Designing a helical minibinder for the mannitol EIIA domain

How can a small protein cover a surface where exposed hydrophobic side chains lie between acidic residues and a polar cluster of arginine and histidines? Burying nonpolar groups usually pays, but polar groups stripped of water need new partners. This problem is posed by our target, the EIIA type-2 domain of the mannitol-specific PTS component EIICBA from Escherichia coli.

Target sequence: FKLGAENIFLGRKAATKEEAIRFAGEQLVKGGYVEPEYVQAMLDREKLTPTYLGESIAVPHGTVEAKDRVLKTGVVFCQYPEGVRFGEEEDDIARLVIGIAARNNEHIQVITSLTNALDDESVIERLAHTTSVDEVLELLAGR

Starting binder: SVEKNIEIVKEEAQKLFNFILKVRRGEGELTREEKEKARRKIKRRARQILISIVDVIAEIELELQQ

Structure prediction before any mutation:
């Protein structure tokens, strides 16, 4: 997957996962990755099952039915240093909310790549607290 | 294609199964911290697979309705 500096949003706060998902979707719209209807599709997908992976990482993405709303494949990286609840368990708190739009329902491949890139807990901790966009790019692109 | 997504899920599931077996074979030699790291990795990989299966099922259902 590709991640540019324009798709990295550090230091964010959100009261609910829906607020964080909506922001990620809006940035995907602004970046030309999806049509506006994809934002609701992301909210709808989260209602099926949470997209929280564990270890502070959530990967919100739209429903399969919304595939034609994806104009190009891309991700938005949204950092929440204080955390946002993304699941029902006590420690289901996301500090990294990575919104995904993928052409042709290829988001499973993007999620797999993200999980492999974020396998190291020390990398996750740096990403959750950094104030440097360049550090995010180095940690994710240099992997 | 749905077939490509199914193959990705199968591969990730096999990797997780192999990791679980490796952890079980070495359990008596793991420190408390190593056990906690293994638990978190197993949980994350399992959640990744479950998310993917939900989406594969939705893709199949959409194709069968068309």
């Amino acid at each position: 997957f590709k991640l540019g500096a324009e798709n990295i949003f550090l230091g964010r706060k959100a009261a609910t996962k829906e607020e964080a998902i909506r922001f990620a979707g809006e940035q995907l719209v602004k970046g030309g990755y999806v049509e506006p209807e994809y934002v609701q599709a992301m909210l709808d997908r989260e209602k099926l099952t949470p997209t929280y992976l564990g270890e502070s990482i959530a990967v919100p993405h739209g429903t399969v039915e919304a595939k034609d709303r994806v104009l190009k494949t891309g991700v938005v990286f949204c950092q929440y240093p204080e955390g946002v609840r993304f699941g029902e368990e006590e420690d289901d708190i996301a500090r990294l909310v990575i919104g995904i739009a993928a052409r042709n329902n290829e988001h499973i491949q993007v999620i797999t790549s993200l999980t492999n890139a974020l396998d190291d807990e020390s990398v996750i901790e740096r990403l959750a607290h950094t104030t440097s966009v360049d550090e995010v790019l180095e940690l994710l692109a240099g992997r | 294609s749905v077939e490509k997504n199914i193959e990705i899920v199968k591969e990730e599931a096999q990797k997780l199964f192999n990791f679980i077996l490796k952890v079980r074979r070495g359990e008596g030699e793991l420190t408390r911290e190593e056990k906690e790291k293994a638990r978190r990795k197993i949980k994350r990989r399992a959640r990744q697979i479950l998310i993917s299966i939900v989406d594969v099922i939705a893709e199949i259902e959409l194709e069968l309705q068309q």

The 66-residue binder meets the target mainly through its second helix, with some help from the first. Every binding outcome here comes from a computed assessment of a predicted structure; neither is measured. Each mutant is compared with the parent, the best design so far, and its swaps carry forward only if it becomes the new parent.

1. A58W enlarges a helix 2 alanine that rests against target Val64. The swap is predicted to weaken binding. Tryptophan reaches target Leu48, Thr63 and Glu65 but leaves Val64, and binder Asp55 stops packing against target His107. The bulky ring probably disturbs the fit nearby.

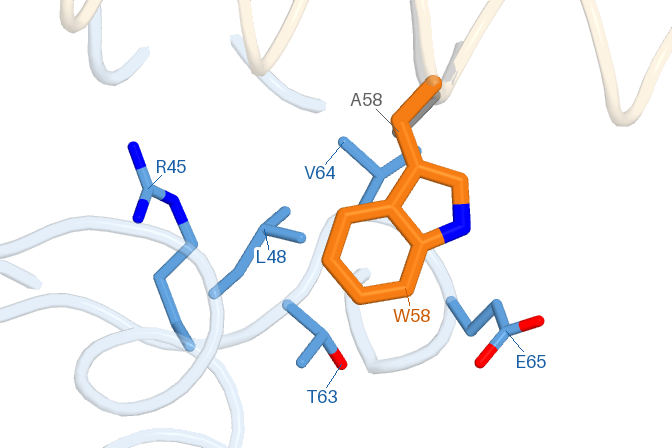
A58W near target Leu48, Thr63, Val64 and Glu65, with the old side chain gray, the new one orange and target residues blue. In every panel, a dashed line is a polar contact in that particular model; a bond that most other predictions lack is treated as absent in the text.

2. L62E puts an acid late in helix 2, where leucine touches target Glu65. Predicted binding is essentially unchanged. The glutamate forms a salt bridge with target Lys67, which may simply offset the lost packing.

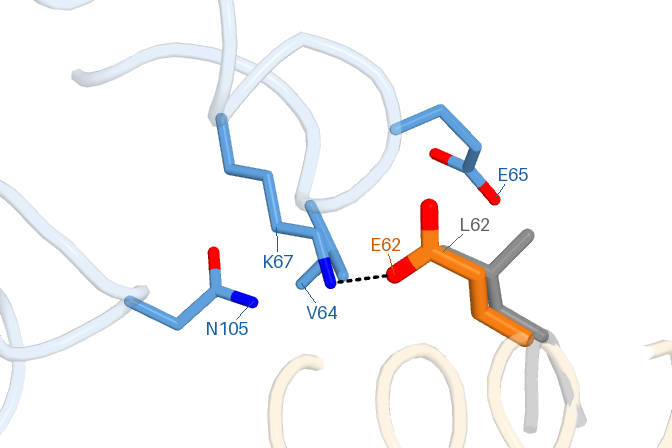
L62E beside target Val64, Glu65 and Lys67.

3. S52N replaces a helix 2 serine lying against target Ile108. This is computed to be neutral. Asparagine touches the same isoleucine, and one small polar group presumably offers it little more than another.

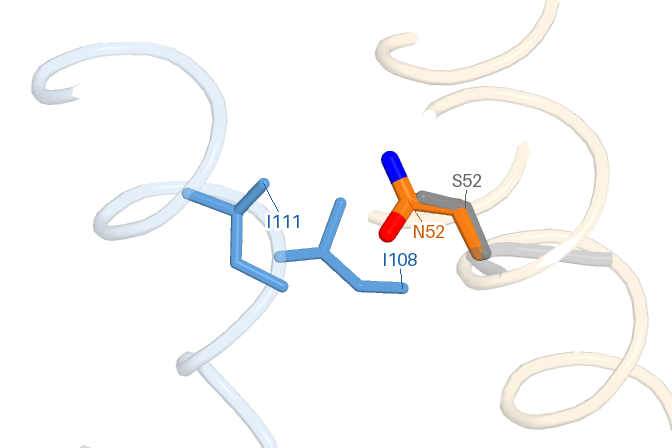
S52N with target Ile108 and Ile111.

4. R40Y+D55L removes two charges from helix 2. Binder Arg40 contacts target Glu55 and pairs with Glu121, while binder Asp55 pairs with target Arg45 and hydrogen-bonds to His61 and His107. The mutant is predicted to weaken binding greatly. Tyrosine finds a hydrogen bond to target Asp91, and leucine only meets target Ile108. Stranding the aspartate's polar partners is a likely cost, though the swaps are not separated.

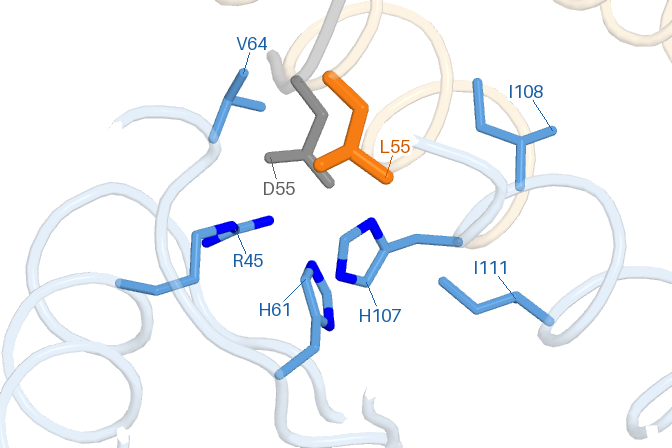
D55L among target Arg45, His61, His107 and Ile108.

5. R45S+D55L replaces the same aspartate along with the binder's own Arg45, which contacts target Thr115, Asn116 and Asp119 from helix 2. The pair is computed to be unfavorable. Serine makes no lasting contact, and binder Lys41 and Arg44 also lose their salt bridges to target Asp119. Leucine lies against target His107 and Ile108 without the aspartate's polar bonds. Either loss could be responsible.

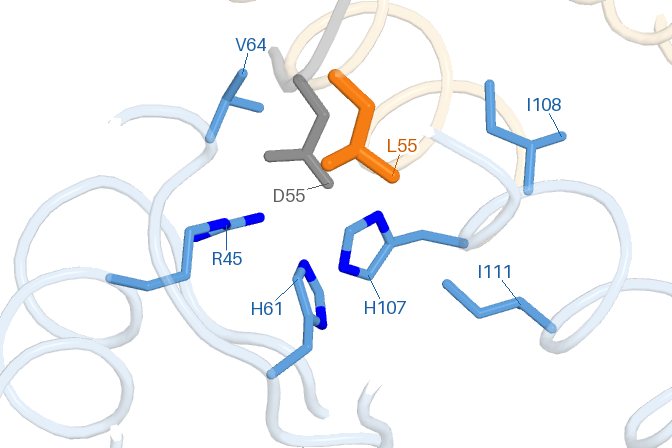
D55L with target Arg45, His61, His107 and Ile108.

6. R32K+S52F+E59M alters three helix 2 residues: Arg32 has no stable partner, Ser52 touches target Ile108, and Glu59 touches target Val64. Together the swaps are predicted to strengthen binding, and this mutant becomes the parent. Phenylalanine spans target Ile108 and Ile111, methionine covers target Val64 and Asn105, and lysine stays unengaged. Better nonpolar coverage is a plausible reason, but no single swap can be credited.

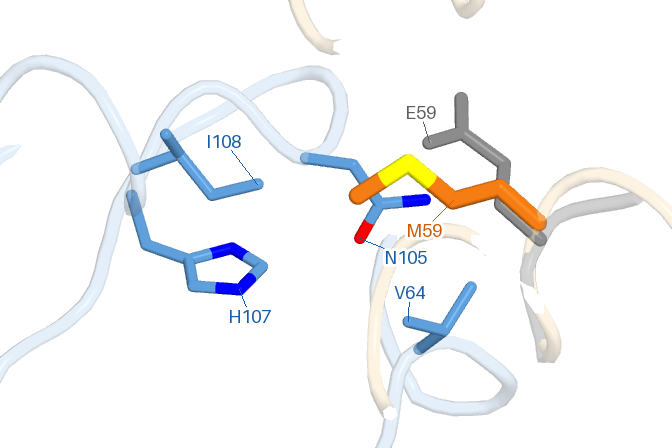
E59M near target Val64 and Asn105.

7. K37R+I51V+F52S changes helix 2 where Lys37 grazes target Glu121, Ile51 meets target Thr51, and Phe52 covers target Ile108 and Ile111. Computed binding holds level. Arginine remains peripheral and serine keeps only Ile108, while valine touches target Leu53 and bonds through its backbone to target Arg45. Either the phenyl ring is dispensable or new contacts, including those of binder Val54, compensate.

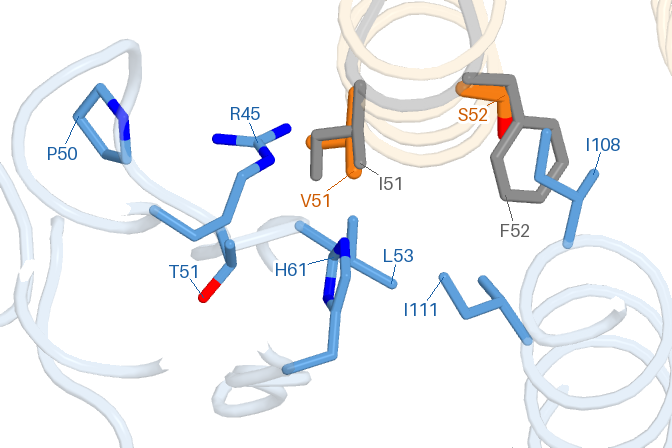
I51V+F52S with target Arg45, Thr51, Leu53, Ile108 and Ile111.

8. I51N+D55Y swaps the isoleucine beside target Thr51 and the aspartate linking target Arg45, His61 and His107. The result is computed to be strongly unfavorable. Asparagine hydrogen-bonds to target Arg45 and tyrosine to His107, but the salt bridge and the His61 bond vanish. Tyrosine's added packing seems a poor substitute for a compact carboxylate, although asparagine may share the blame.

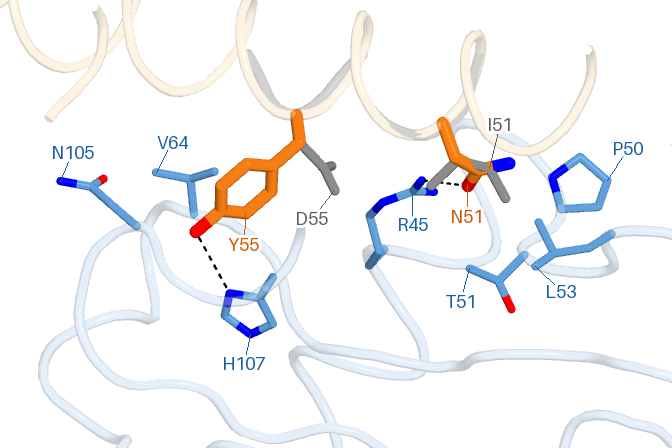
I51N+D55Y among target Arg45, Thr51, Val64 and His107.

9. E12H+R40N+K43M replaces helix 1 Glu12, which touches target Thr112, and helix 2 Arg40 and Lys43, which pair with target Glu121 and Glu89 respectively. Little change in binding is predicted. Histidine adds a hydrogen bond to Thr112, while both salt bridges disappear. These ion pairs may be worth little, or the histidine may offset their loss.

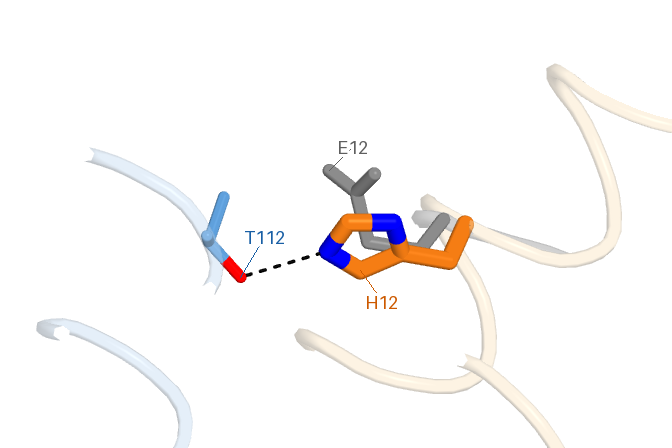
E12H beside target Thr112.

10. F52M+V56K+L62R exchanges the phenylalanine over target Ile108 and Ile111, plus two lightly engaged helix 2 residues: Val56 near target Ile108 and Leu62 near target Val64 and Glu65. Binding is predicted to weaken sharply. Methionine loses Ile111, lysine sits near nonpolar Ile108, and arginine approaches the like-charged target Lys67. Binder Asn5 and Ile8 also release Ile108. Repulsion and poorer packing may both contribute.

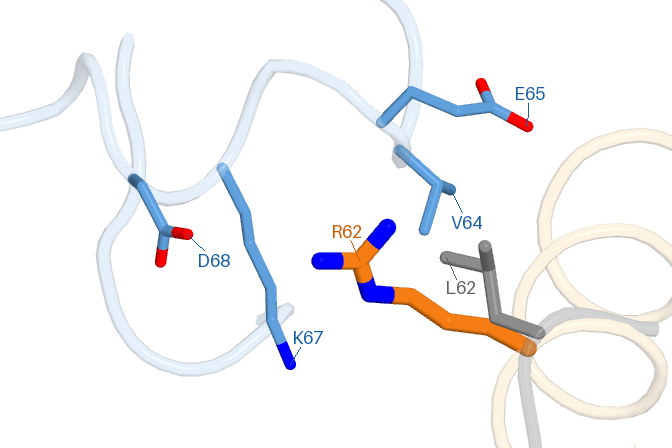
L62R near target Glu65, Lys67 and Asp68.

11. I51V alone trims the side chain touching target Thr51. The computed effect is negligible. Valine gives up that contact but forms a backbone hydrogen bond to target Arg45, and binder Val54 settles against target Arg45 and Leu48, apparently an even trade.

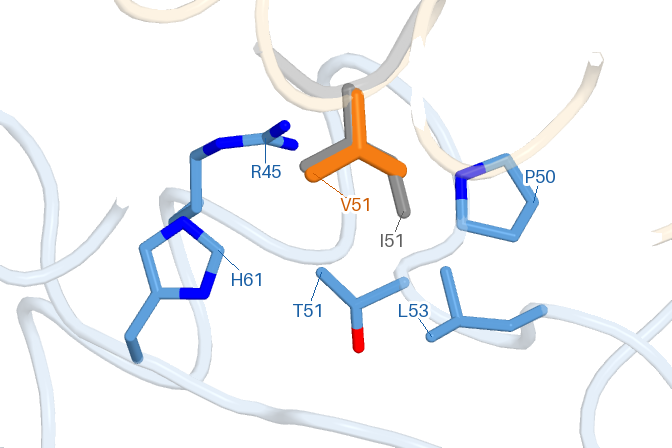
I51V with target Arg45, Thr51 and Leu53.

12. Q48T shortens a helix 2 glutamine that lies against target Leu53 and hydrogen-bonds to Thr115. The swap is computed to be favorable, giving a new parent. Threonine only brushes target Leu53, Ile111 and Thr115, so the contacts do not explain the gain. Perhaps a shorter, less flexible side chain is easier to accommodate.

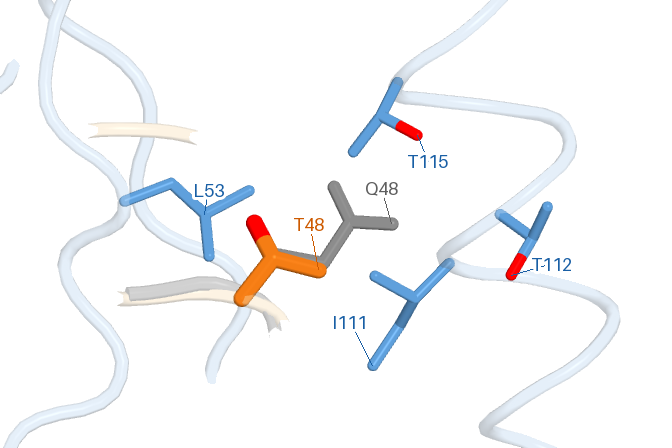
Q48T among target Leu53, Ile111, Thr112 and Thr115.

13. I51V+Q65A again trims the isoleucine at target Thr51, and replaces an unengaged glutamine at the end of helix 2. This mutant is predicted to strengthen binding slightly and takes over as parent. Valine again makes its backbone bond to target Arg45, while alanine has no partner. Since I51V was neutral earlier, the small gain could reflect Q65A or the presence of binder Thr48.

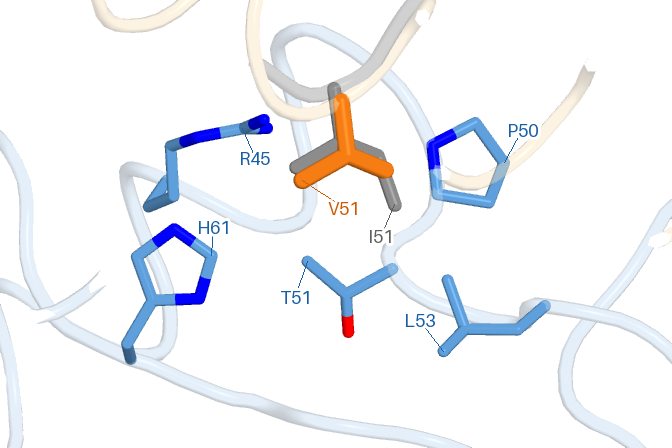
I51V near target Arg45, Pro50 and Thr51.

14. A58P replaces the alanine against target Val64. Predicted binding stays about the same. Proline keeps that contact. Although it often disrupts helices, its compactness may let it fit where tryptophan fits poorly.

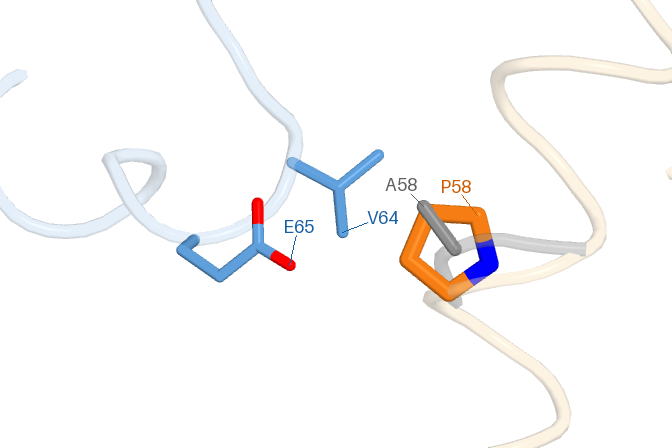
A58P beside target Val64 and Glu65.

15. K37R+V56I+A58P combines that swap at target Val64 with changes to binder Lys37 and Val56, which skim target Glu121 and Ile108 respectively. The combination is computed to be neutral. Arginine and isoleucine make fuller contact with those neighbors and proline retains Val64, suggesting that extra packing at these margins adds little.

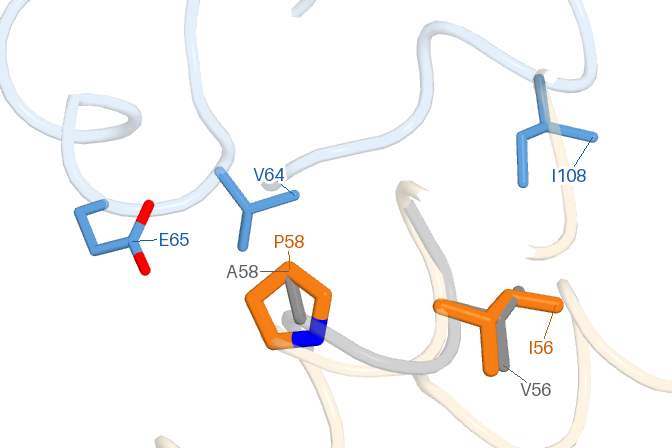
V56I+A58P with target Val64, Glu65 and Ile108.

16. R24L+E29S removes two helix 1 charges that have no lasting target contact. No real shift in binding is predicted. Neither replacement engages the target, which probably explains the indifference.

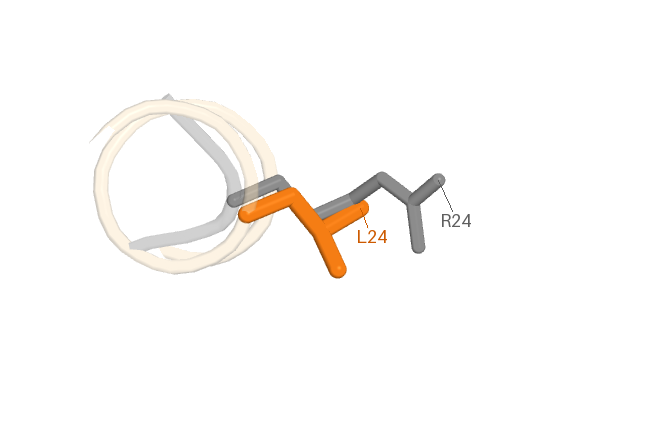
R24L, with no target residue close enough to draw.

17. N5W+T48W+V51E involves both helices. Binder Asn5 touches target Ile108 and bonds to the Asn105 backbone, binder Thr48 brushes target Leu53, Ile111 and Thr115, and the backbone of binder Val51 bonds to target Arg45. The mutant is computed to be highly unfavorable. Both tryptophans find packing and glutamate pairs with target Arg45, yet binder Arg44 loses contact with target Leu53 and Ile57. Crowding or the cost of burying a charge may outweigh the additions.

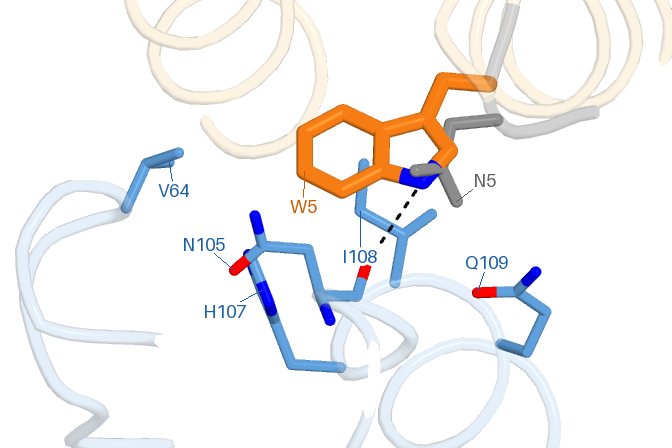
N5W near target Asn105, His107 and Ile108.

18. Q14G+I57V shrinks one residue in each helix, neither in sustained contact with the target. Binding is predicted to remain much as it was. The new residues are also unengaged. Binder Val51 loses its backbone bond to target Arg45, suggesting that this bond is not decisive.

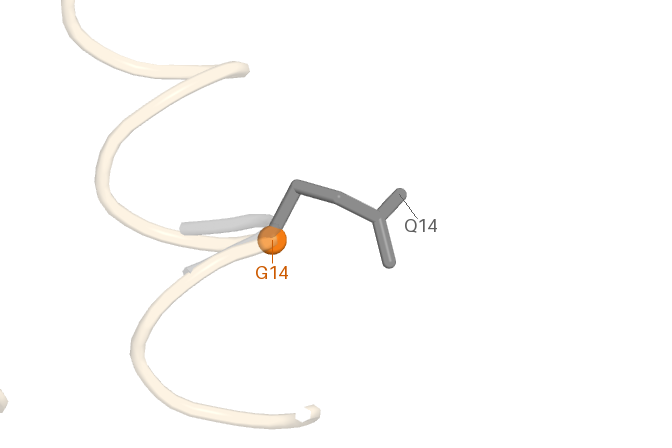
Q14G, with no target residue near enough to show.

The best design overall is mutant 13, which carries R32K+Q48T+I51V+S52F+E59M+Q65A. Its interface is modelled with confidence, and it is predicted to bind far better than the starting design.

Final binder: SVEKNIEIVKEEAQKLFNFILKVRRGEGELTKEEKEKARRKIKRRARTILVFIVDVIAMIELELAQ

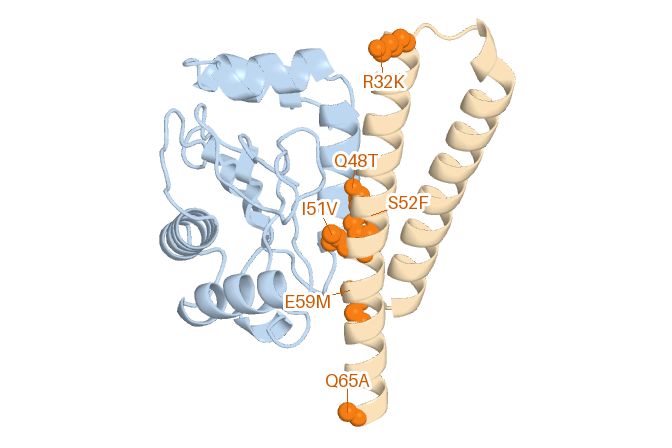
The whole final complex, with the target pale blue, the binder pale orange and side chains that differ from the start as orange spheres.

What does this target want? The predictions favor a helix that matches each chemical patch in turn. Binder position 55 appears to need a compact acid to engage target Arg45, His61 and His107: every mutant lacking the aspartate fares worse, though none changes it alone. Binder Lys41, Arg44, Arg45 and Arg47 supply positive charge to target Glu55, Glu89, Asp92 and Asp119, while the charges at binder positions 40 and 43 seem more expendable.

Elsewhere on the binder, the predictions favor a short threonine at 48, valine or isoleucine at 51, and a compact residue at 58. Nonpolar Phe52 and Met59 cover target Ile108, Ile111 and Val64, supported by binder Asn5 and Ile8, although serine can serve at 52 in at least one combination. The predictions argue against tryptophan at binder position 58 and, less directly because the swaps come in groups, against bulky rings at 5 and 48, polar side chains at 51, and positive charge at 56 and 62. Additional contacts seem to help only when they leave the surrounding fit intact.